# Editing a minibinder against a FabA/FabZ dehydratase

The binder covers an exposed strand and a neighbouring patch of helices and loops on the beta-hydroxyacyl-(acyl-carrier-protein) dehydratase FabA/FabZ of Desulfocurvibacter africanus. All structures and outcomes here are computed predictions, not experimental measurements.

Target: MNRMRQEILAARLGEFGPLGEAYVGRFRFGHGFAGFAGHFPGYPLLPAVVQILVGQIVAEDLAQNETGAPLVAAAVEKAKFVREVRPGEEVLAECRRVMLKGCAGFEVRLSVNGEAASSFVLTAPQDAA

Starting 82-residue binder: GYDFDFKIPIPKGFLFDSEEVKNLSIEQKPAVITFLSELKELGEITEENLKLAKELIKEVYKKSPEKREFAKEKMKLFGVKL

Folding the sequences together gives this model.
Amino acid sequence: MNRMRQEILAARLGEFGPLGEAYVGRFRFGHGFAGFAGHFPGYPLLPAVVQILVGQIVAEDLAQNETGAPLVAAAVEKAKFVREVRPGEEVLAECRRVMLKGCAGFEVRLSVNGEAASSFVLTAPQDAA
Amino acid sequence: GYDFDFKIPIPKGFLFDSEEVKNLSIEQKPAVITFLSELKELGEITEENLKLAKELIKEVYKKSPEKREFAKEKMKLFGVKL
């Protein structure tokens, strides 16, 4: 995962930061991005695992800058993957703090050209055990 | 695309906990199989996760008619035989 995290950060366009009520990051994954290898030959698509990691990276940055409290995400829920993300497309990742079933978490939405690509909630391990 | 509205564990160091996964509903297991197939394509799958994937695929094939073609595709990917 450290290699993939580094490749995601290398795909970043500009700095993470606030935009309206959200905290955002922008990314563009070129054809040479490792996450397309084997997924799928002749039809490269950004994997769901990578989209979740993008959200984790942005949420970690928000947590670090806001309170210094580390983000410890152990689960994902309410996940939808509704649009393919292809090489060369600019991805906007929006992150905001939420309460889900009384637990703190991060709601993440990825979009391409204003069109929703995925959404999910990252939750800490308080009640997951 | 896929869509789930229930909690799925994020693997710790790309290792799913087998007990936690085995306790998921049959409807939740295809999402875990998908994550495990992505880990395999990325070269990040452990021996434990590979074994877990094979078990889950067989279970989904047997118990979920709606997901039988999905399970067949994953059997091919993971080298599973019935």

The binder's N-terminal strand and following loop run along target residues 73–81, while its second helix lies near target residues 38–52. Edits always refer to the binder, and each candidate is built on and compared with the best design so far.

## Y2F/L42R

The verdict on Y2F/L42R is impaired predicted binding. Binder Y2 lies against target A48 and F81, and L42 grazes target M4 and G35. With a hydroxyl removed and a charge added, the binder cannot be placed reliably.

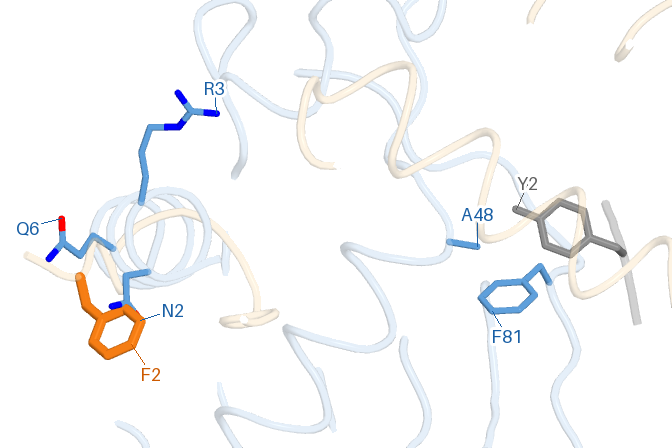
Y2F overlaid on the earlier pose near target A48 and F81, with the old side chain gray, the new orange and target residues blue. Here and below, any dashes link polar atoms that lie close in one sampled model; the text counts only contacts that most of the models share.

## F14I/E38I

F14I/E38I shifts predicted binding unfavorably, leaving the pose uncertain. Binder F14 touches target V49, while E38 hydrogen-bonds to the backbone of target A48 and V49. An isoleucine side chain cannot make those bonds, which may matter.

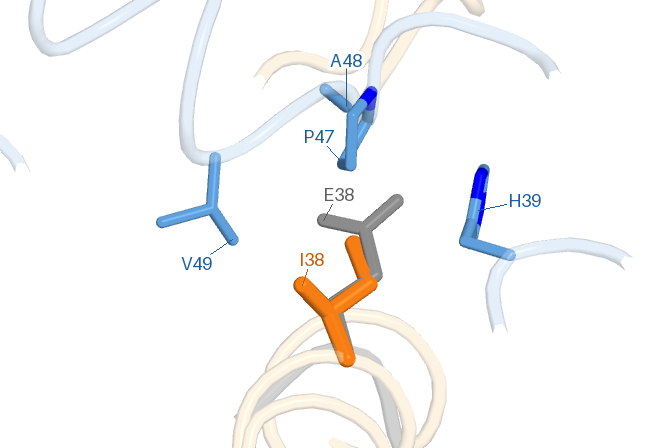
E38I overlaid on the earlier pose near target P47, A48 and V49.

## I10L/E38I

The binder bearing I10L/E38I underperforms in prediction. Binder I10 rests along target A73–V76, and leucine keeps its greasiness but moves the branch. No dependable pose emerges, and the repeated E38I obscures leucine's effect.

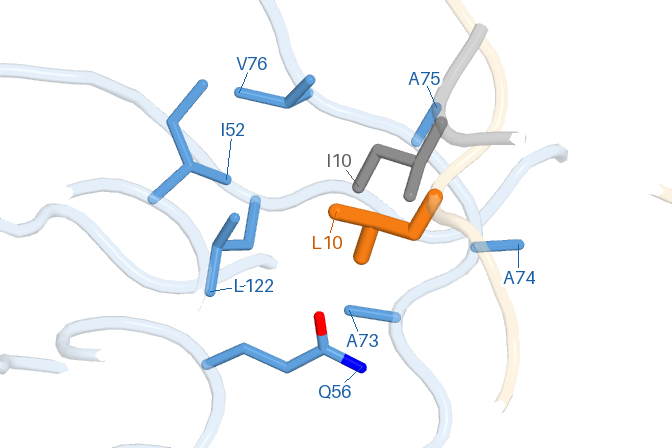
I10L beside target A73–V76.

## E38W

In this binder, E38W reduces predicted binding, and this edit alone unsettles the pose. Exposed backbone amides suit a carboxylate, so a bulky indole probably forfeits the bonds to target A48 and V49.

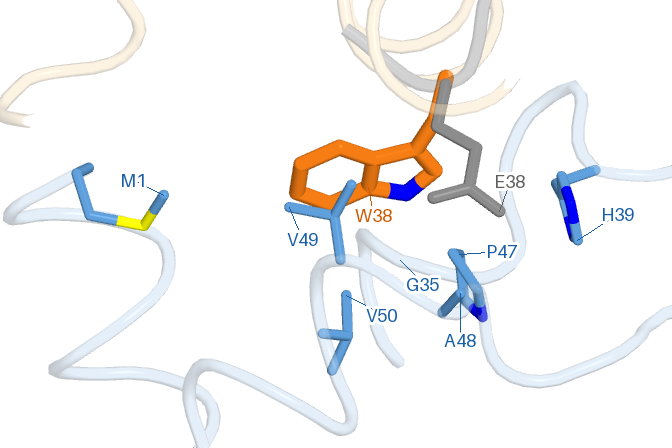
E38W overlaid on the earlier pose near target H39 and P47–V49.

## F4H/L42K

For F4H/L42K, the model expects binding to fall. Binder F4 pairs its backbone with target A79, a bond histidine could also make. Both positions become more polar, but without a trustworthy pose the cause stays open.

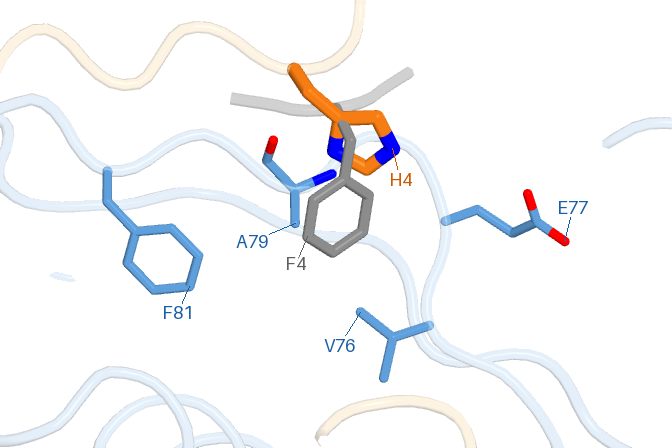
F4H beside target V76, A79 and F81.

## F4Y/K7Y

The predicted call on F4Y/K7Y is reduced binding, with no settled placement. Binder K7 forms a salt bridge with target E77 that tyrosine cannot replace. The added hydroxyl at binder position 4 may also contribute.

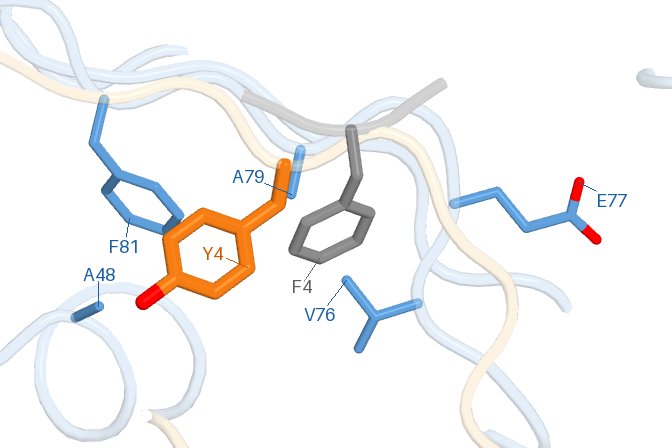
F4Y beside target V76, A79 and F81.

## F4H/I10P

The verdict on F4H/I10P is impaired predicted binding. Binder I10 shares a backbone hydrogen bond with target A74. Proline lacks an amide hydrogen and could disturb that pairing, though the pose is uncertain and F4 changes too.

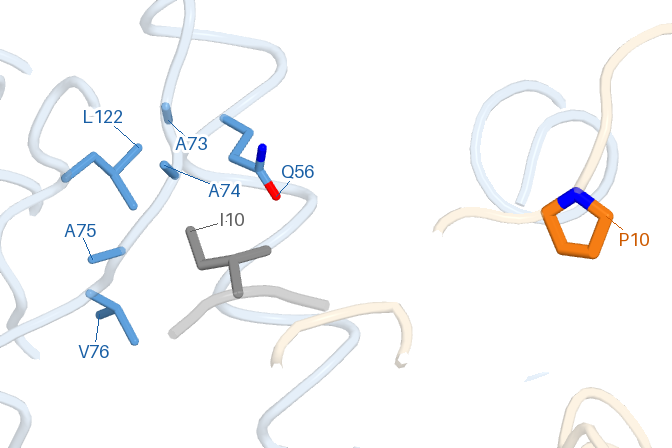
I10P overlaid on the earlier pose near target A73–V76.

## E41K/L42K

E41K/L42K shifts predicted binding unfavorably and yields no reliable complex. Binder E41 touches target G38, and L42 skims target M4 and G35. Two lysines may suit this largely uncharged patch poorly.

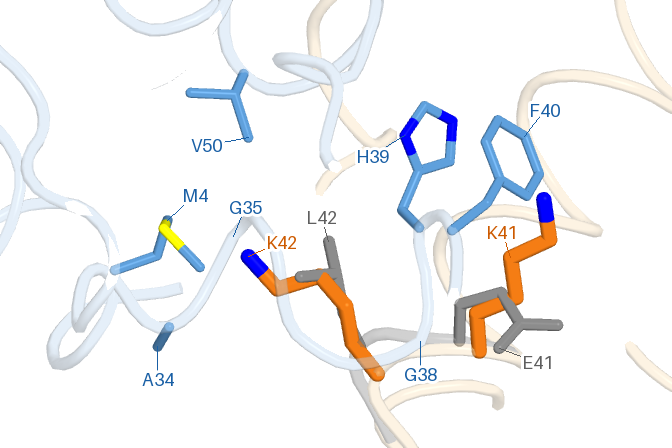
E41K/L42K overlaid on the earlier pose near target M4, G35 and G38.

## F4P/K7R/E38N

The binder bearing F4P/K7R/E38N underperforms in prediction. Arginine keeps the charge facing target E77, but proline may disrupt pairing with target A79, and asparagine may not reach target A48 and V49. The unresolved pose cannot separate these effects.

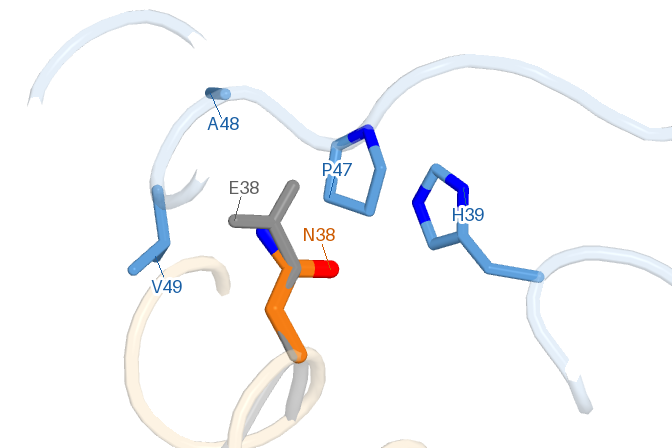
E38N overlaid on the earlier pose near target P47–V49.

## Y2W/F4K/I10V

In this binder, Y2W/F4K/I10V reduces predicted binding. It enlarges the ring facing target F81, adds charge by target A79 and shortens the side chain along target A73–V76. Placement is unreliable, and the starting design remains best.

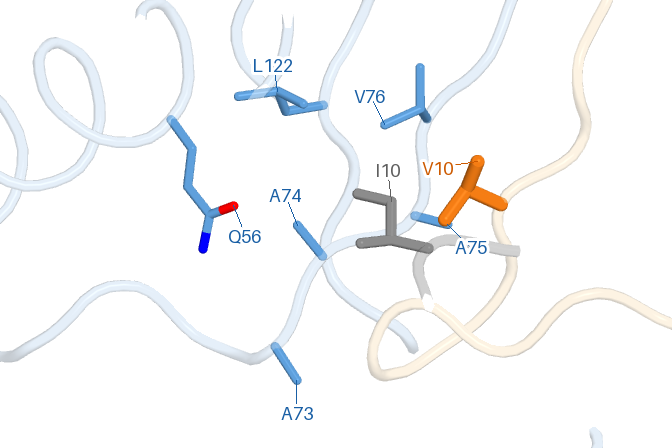
I10V beside target Q56 and A73–V76.

## D3F/F35S

For D3F/F35S, the model expects binding to rise, and both edits carry forward. Binder F3 contacts target K80, as aspartate did, perhaps suiting the lysine's hydrocarbon stem. Binder S35 only grazes target V49, where phenylalanine lay against V49 and I52.

Elsewhere, binder D5 gains a salt bridge with target K78, and F14 gains target M4 and L53, while E41 leaves target G38. The binder may be reseating, but neither edit can be credited alone.

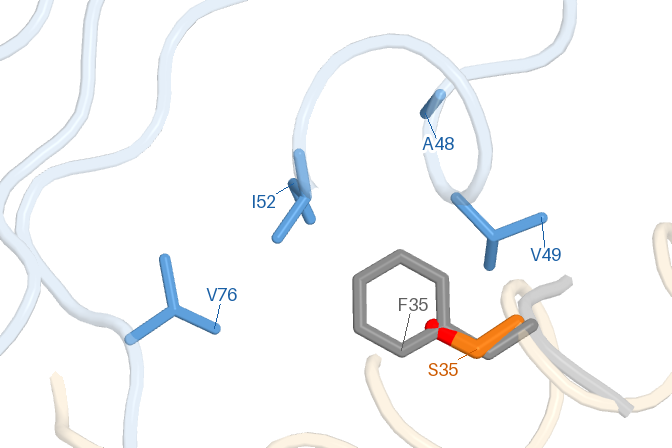
F35S beside target V49 and I52.

## D5N/K7R/G13A

The predicted call on D5N/K7R/G13A is sharply reduced binding, with no dependable pose. Asparagine removes the charge that pairs with target K78, a plausible cost. Arginine stays positive near target E77, and alanine stiffens the binder loop by target N2.

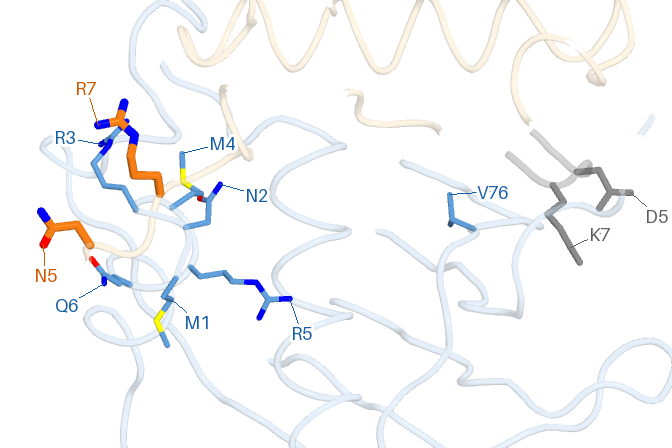
D5N and K7R overlaid on the earlier pose, with target M1–Q6 and V76.

## F3D/E38K

The verdict on F3D/E38K is severely impaired predicted binding. Aspartate returns opposite target K80, and lysine cannot accept hydrogen bonds from the backbone of target A48 and V49. Either could explain the loss of a credible pose.

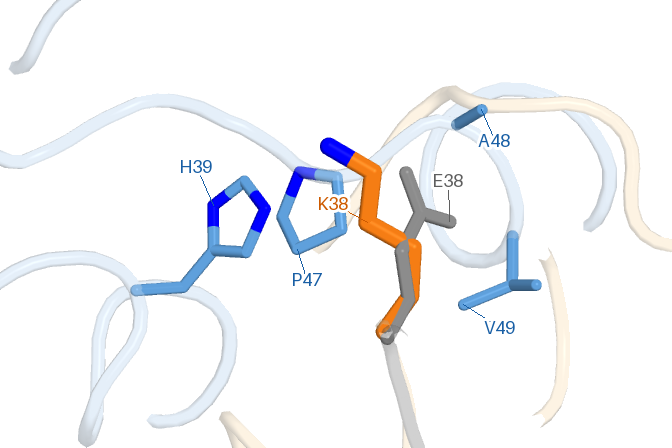
E38K overlaid on the earlier pose near target P47–V49.

## E41A

E41A shifts predicted binding very favorably and carries forward. At this stage, binder E41 lies against target H39 and F40, whereas alanine meets G38 and H39. The gain comes despite a lost hydrogen bond between binder Q28 and target Q126. Removing a carboxylate with no salt-bridge partner probably lowers the cost of burying this surface.

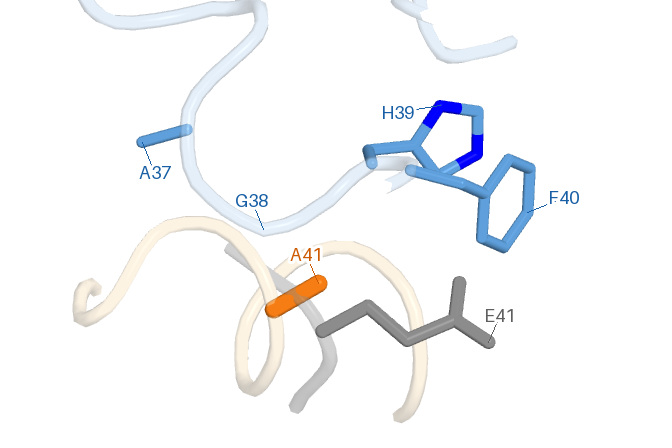
E41A beside target G38, H39 and F40.

## Y2F/F3D/P9D

The binder bearing Y2F/F3D/P9D underperforms heavily in prediction and cannot be positioned reliably. It loses the hydroxyl near target F81, the ring against target K80 and V82, and a rigid proline skimming target A74 and A75. Their separate costs are unknown.

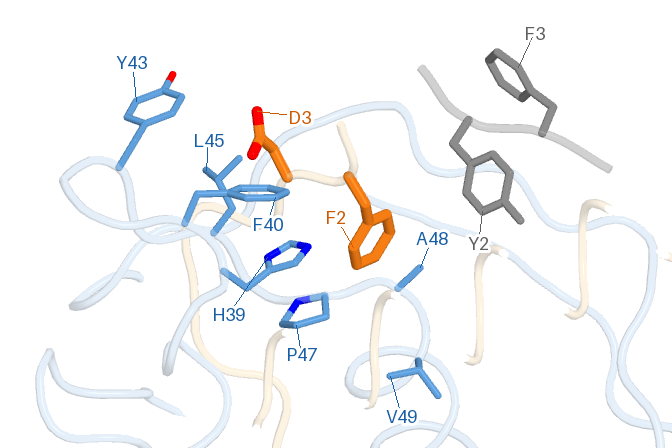
Y2F and F3D overlaid on the earlier pose, with target H39, F40 and P47–V49.

## K7R/F14M/A41M

In this binder, K7R/F14M/A41M boosts predicted binding, and all three edits carry forward. Binder R7 still lies against target A75 and E77 but trades the salt bridge for a hydrogen bond to target T123. Binder M14 only brushes target N2, M4 and L53, where phenylalanine pressed against M4, V49 and L53.

Binder M41 exchanges target G38 for F40 and keeps H39. Flexible, uncharged methionine plausibly suits these rings, though its contribution is not isolated.

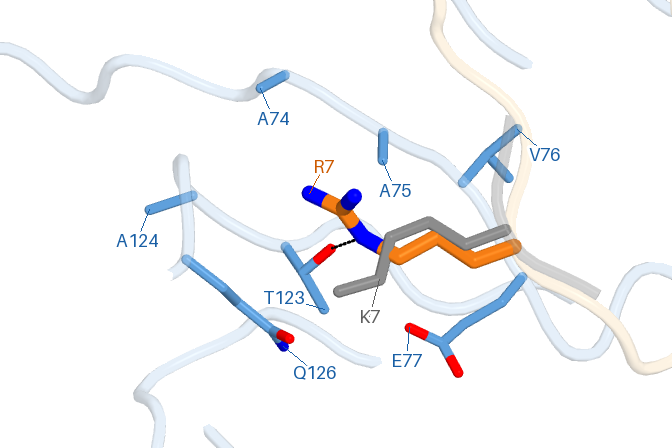
K7R beside target A75, E77 and T123.

## F4Y/F6D

For F4Y/F6D, the model expects binding to fall steeply. Binder Y4 keeps its backbone bonds to target K78 and A79 but loses V76, and D6 puts an acid near target E77, where phenylalanine made light contact. Binder I8 loses its packing against target V76, and D5 its backbone bond to target K78. The added polarity may loosen the strand pairing.

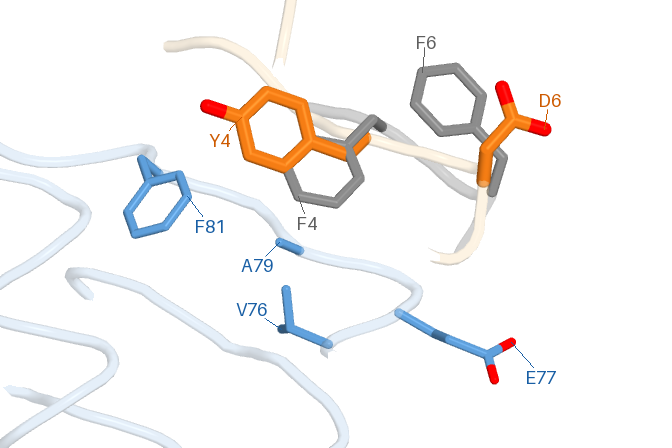
F4Y/F6D beside target V76, E77 and A79.

## Y2F/F3D/M14Y

The predicted call on Y2F/F3D/M14Y is sharply reduced binding. Binder F2 still touches target A48 and F81 but loses the backbone bond to F81. Binder D3 stays against target K80 and bonds to F81's backbone instead, while Y14 rests on target M4.

Binder F4 gains target E77, but D5 loses its backbone bond to target K78 and I10 leaves target Q56. Frayed strand pairing is a possible explanation.

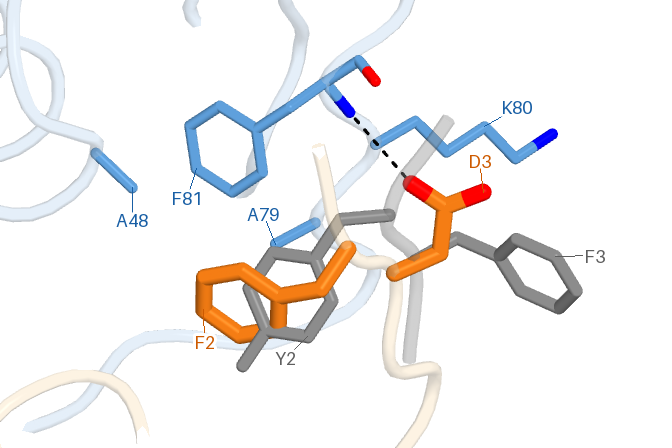
Y2F and F3D beside target A48, K80 and F81.

## What the predictions favor

The best design overall carries D3F/K7R/F14M/F35S/E41M. Its modelled interface is confident, and its predicted binding is far better than the start's.

Final binder: GYFFDFRIPIPKGMLFDSEEVKNLSIEQKPAVITSLSELKMLGEITEENLKLAKELIKEVYKKSPEKREFAKEKMKLFGVKL

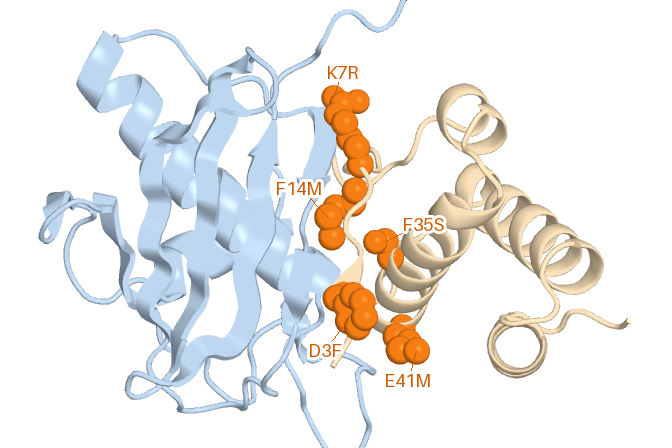
The final complex, with the target pale blue, the binder pale orange and side chains that differ from the start as orange spheres.

The predictions favor extended backbone pairing, with binder Y2, F4, D5, I8 and I10 bonded to target F81, A79, K78, V76 and A74. Aromatics at binder positions 2–4 and isoleucines at 8 and 10 cover this edge, while R7 reaches target T123. Most evidence for these side chains comes from combined edits.

On the helix, the predictions favor glutamate at binder position 38 for the backbone of target A48 and V49, and alanine or methionine at 41 beside target H39. Binder L39 and L42 add nonpolar contact with target V49, G35 and P47. A large ring at binder position 35 appears dispensable.

The changes to avoid are replacing binder E38, placing charge at 41 or 42, and putting proline or polar side chains at 4 or proline at 10. Every candidate that removes the binder's Y2 hydroxyl or restores D3 also fares worse in prediction, though always alongside other edits.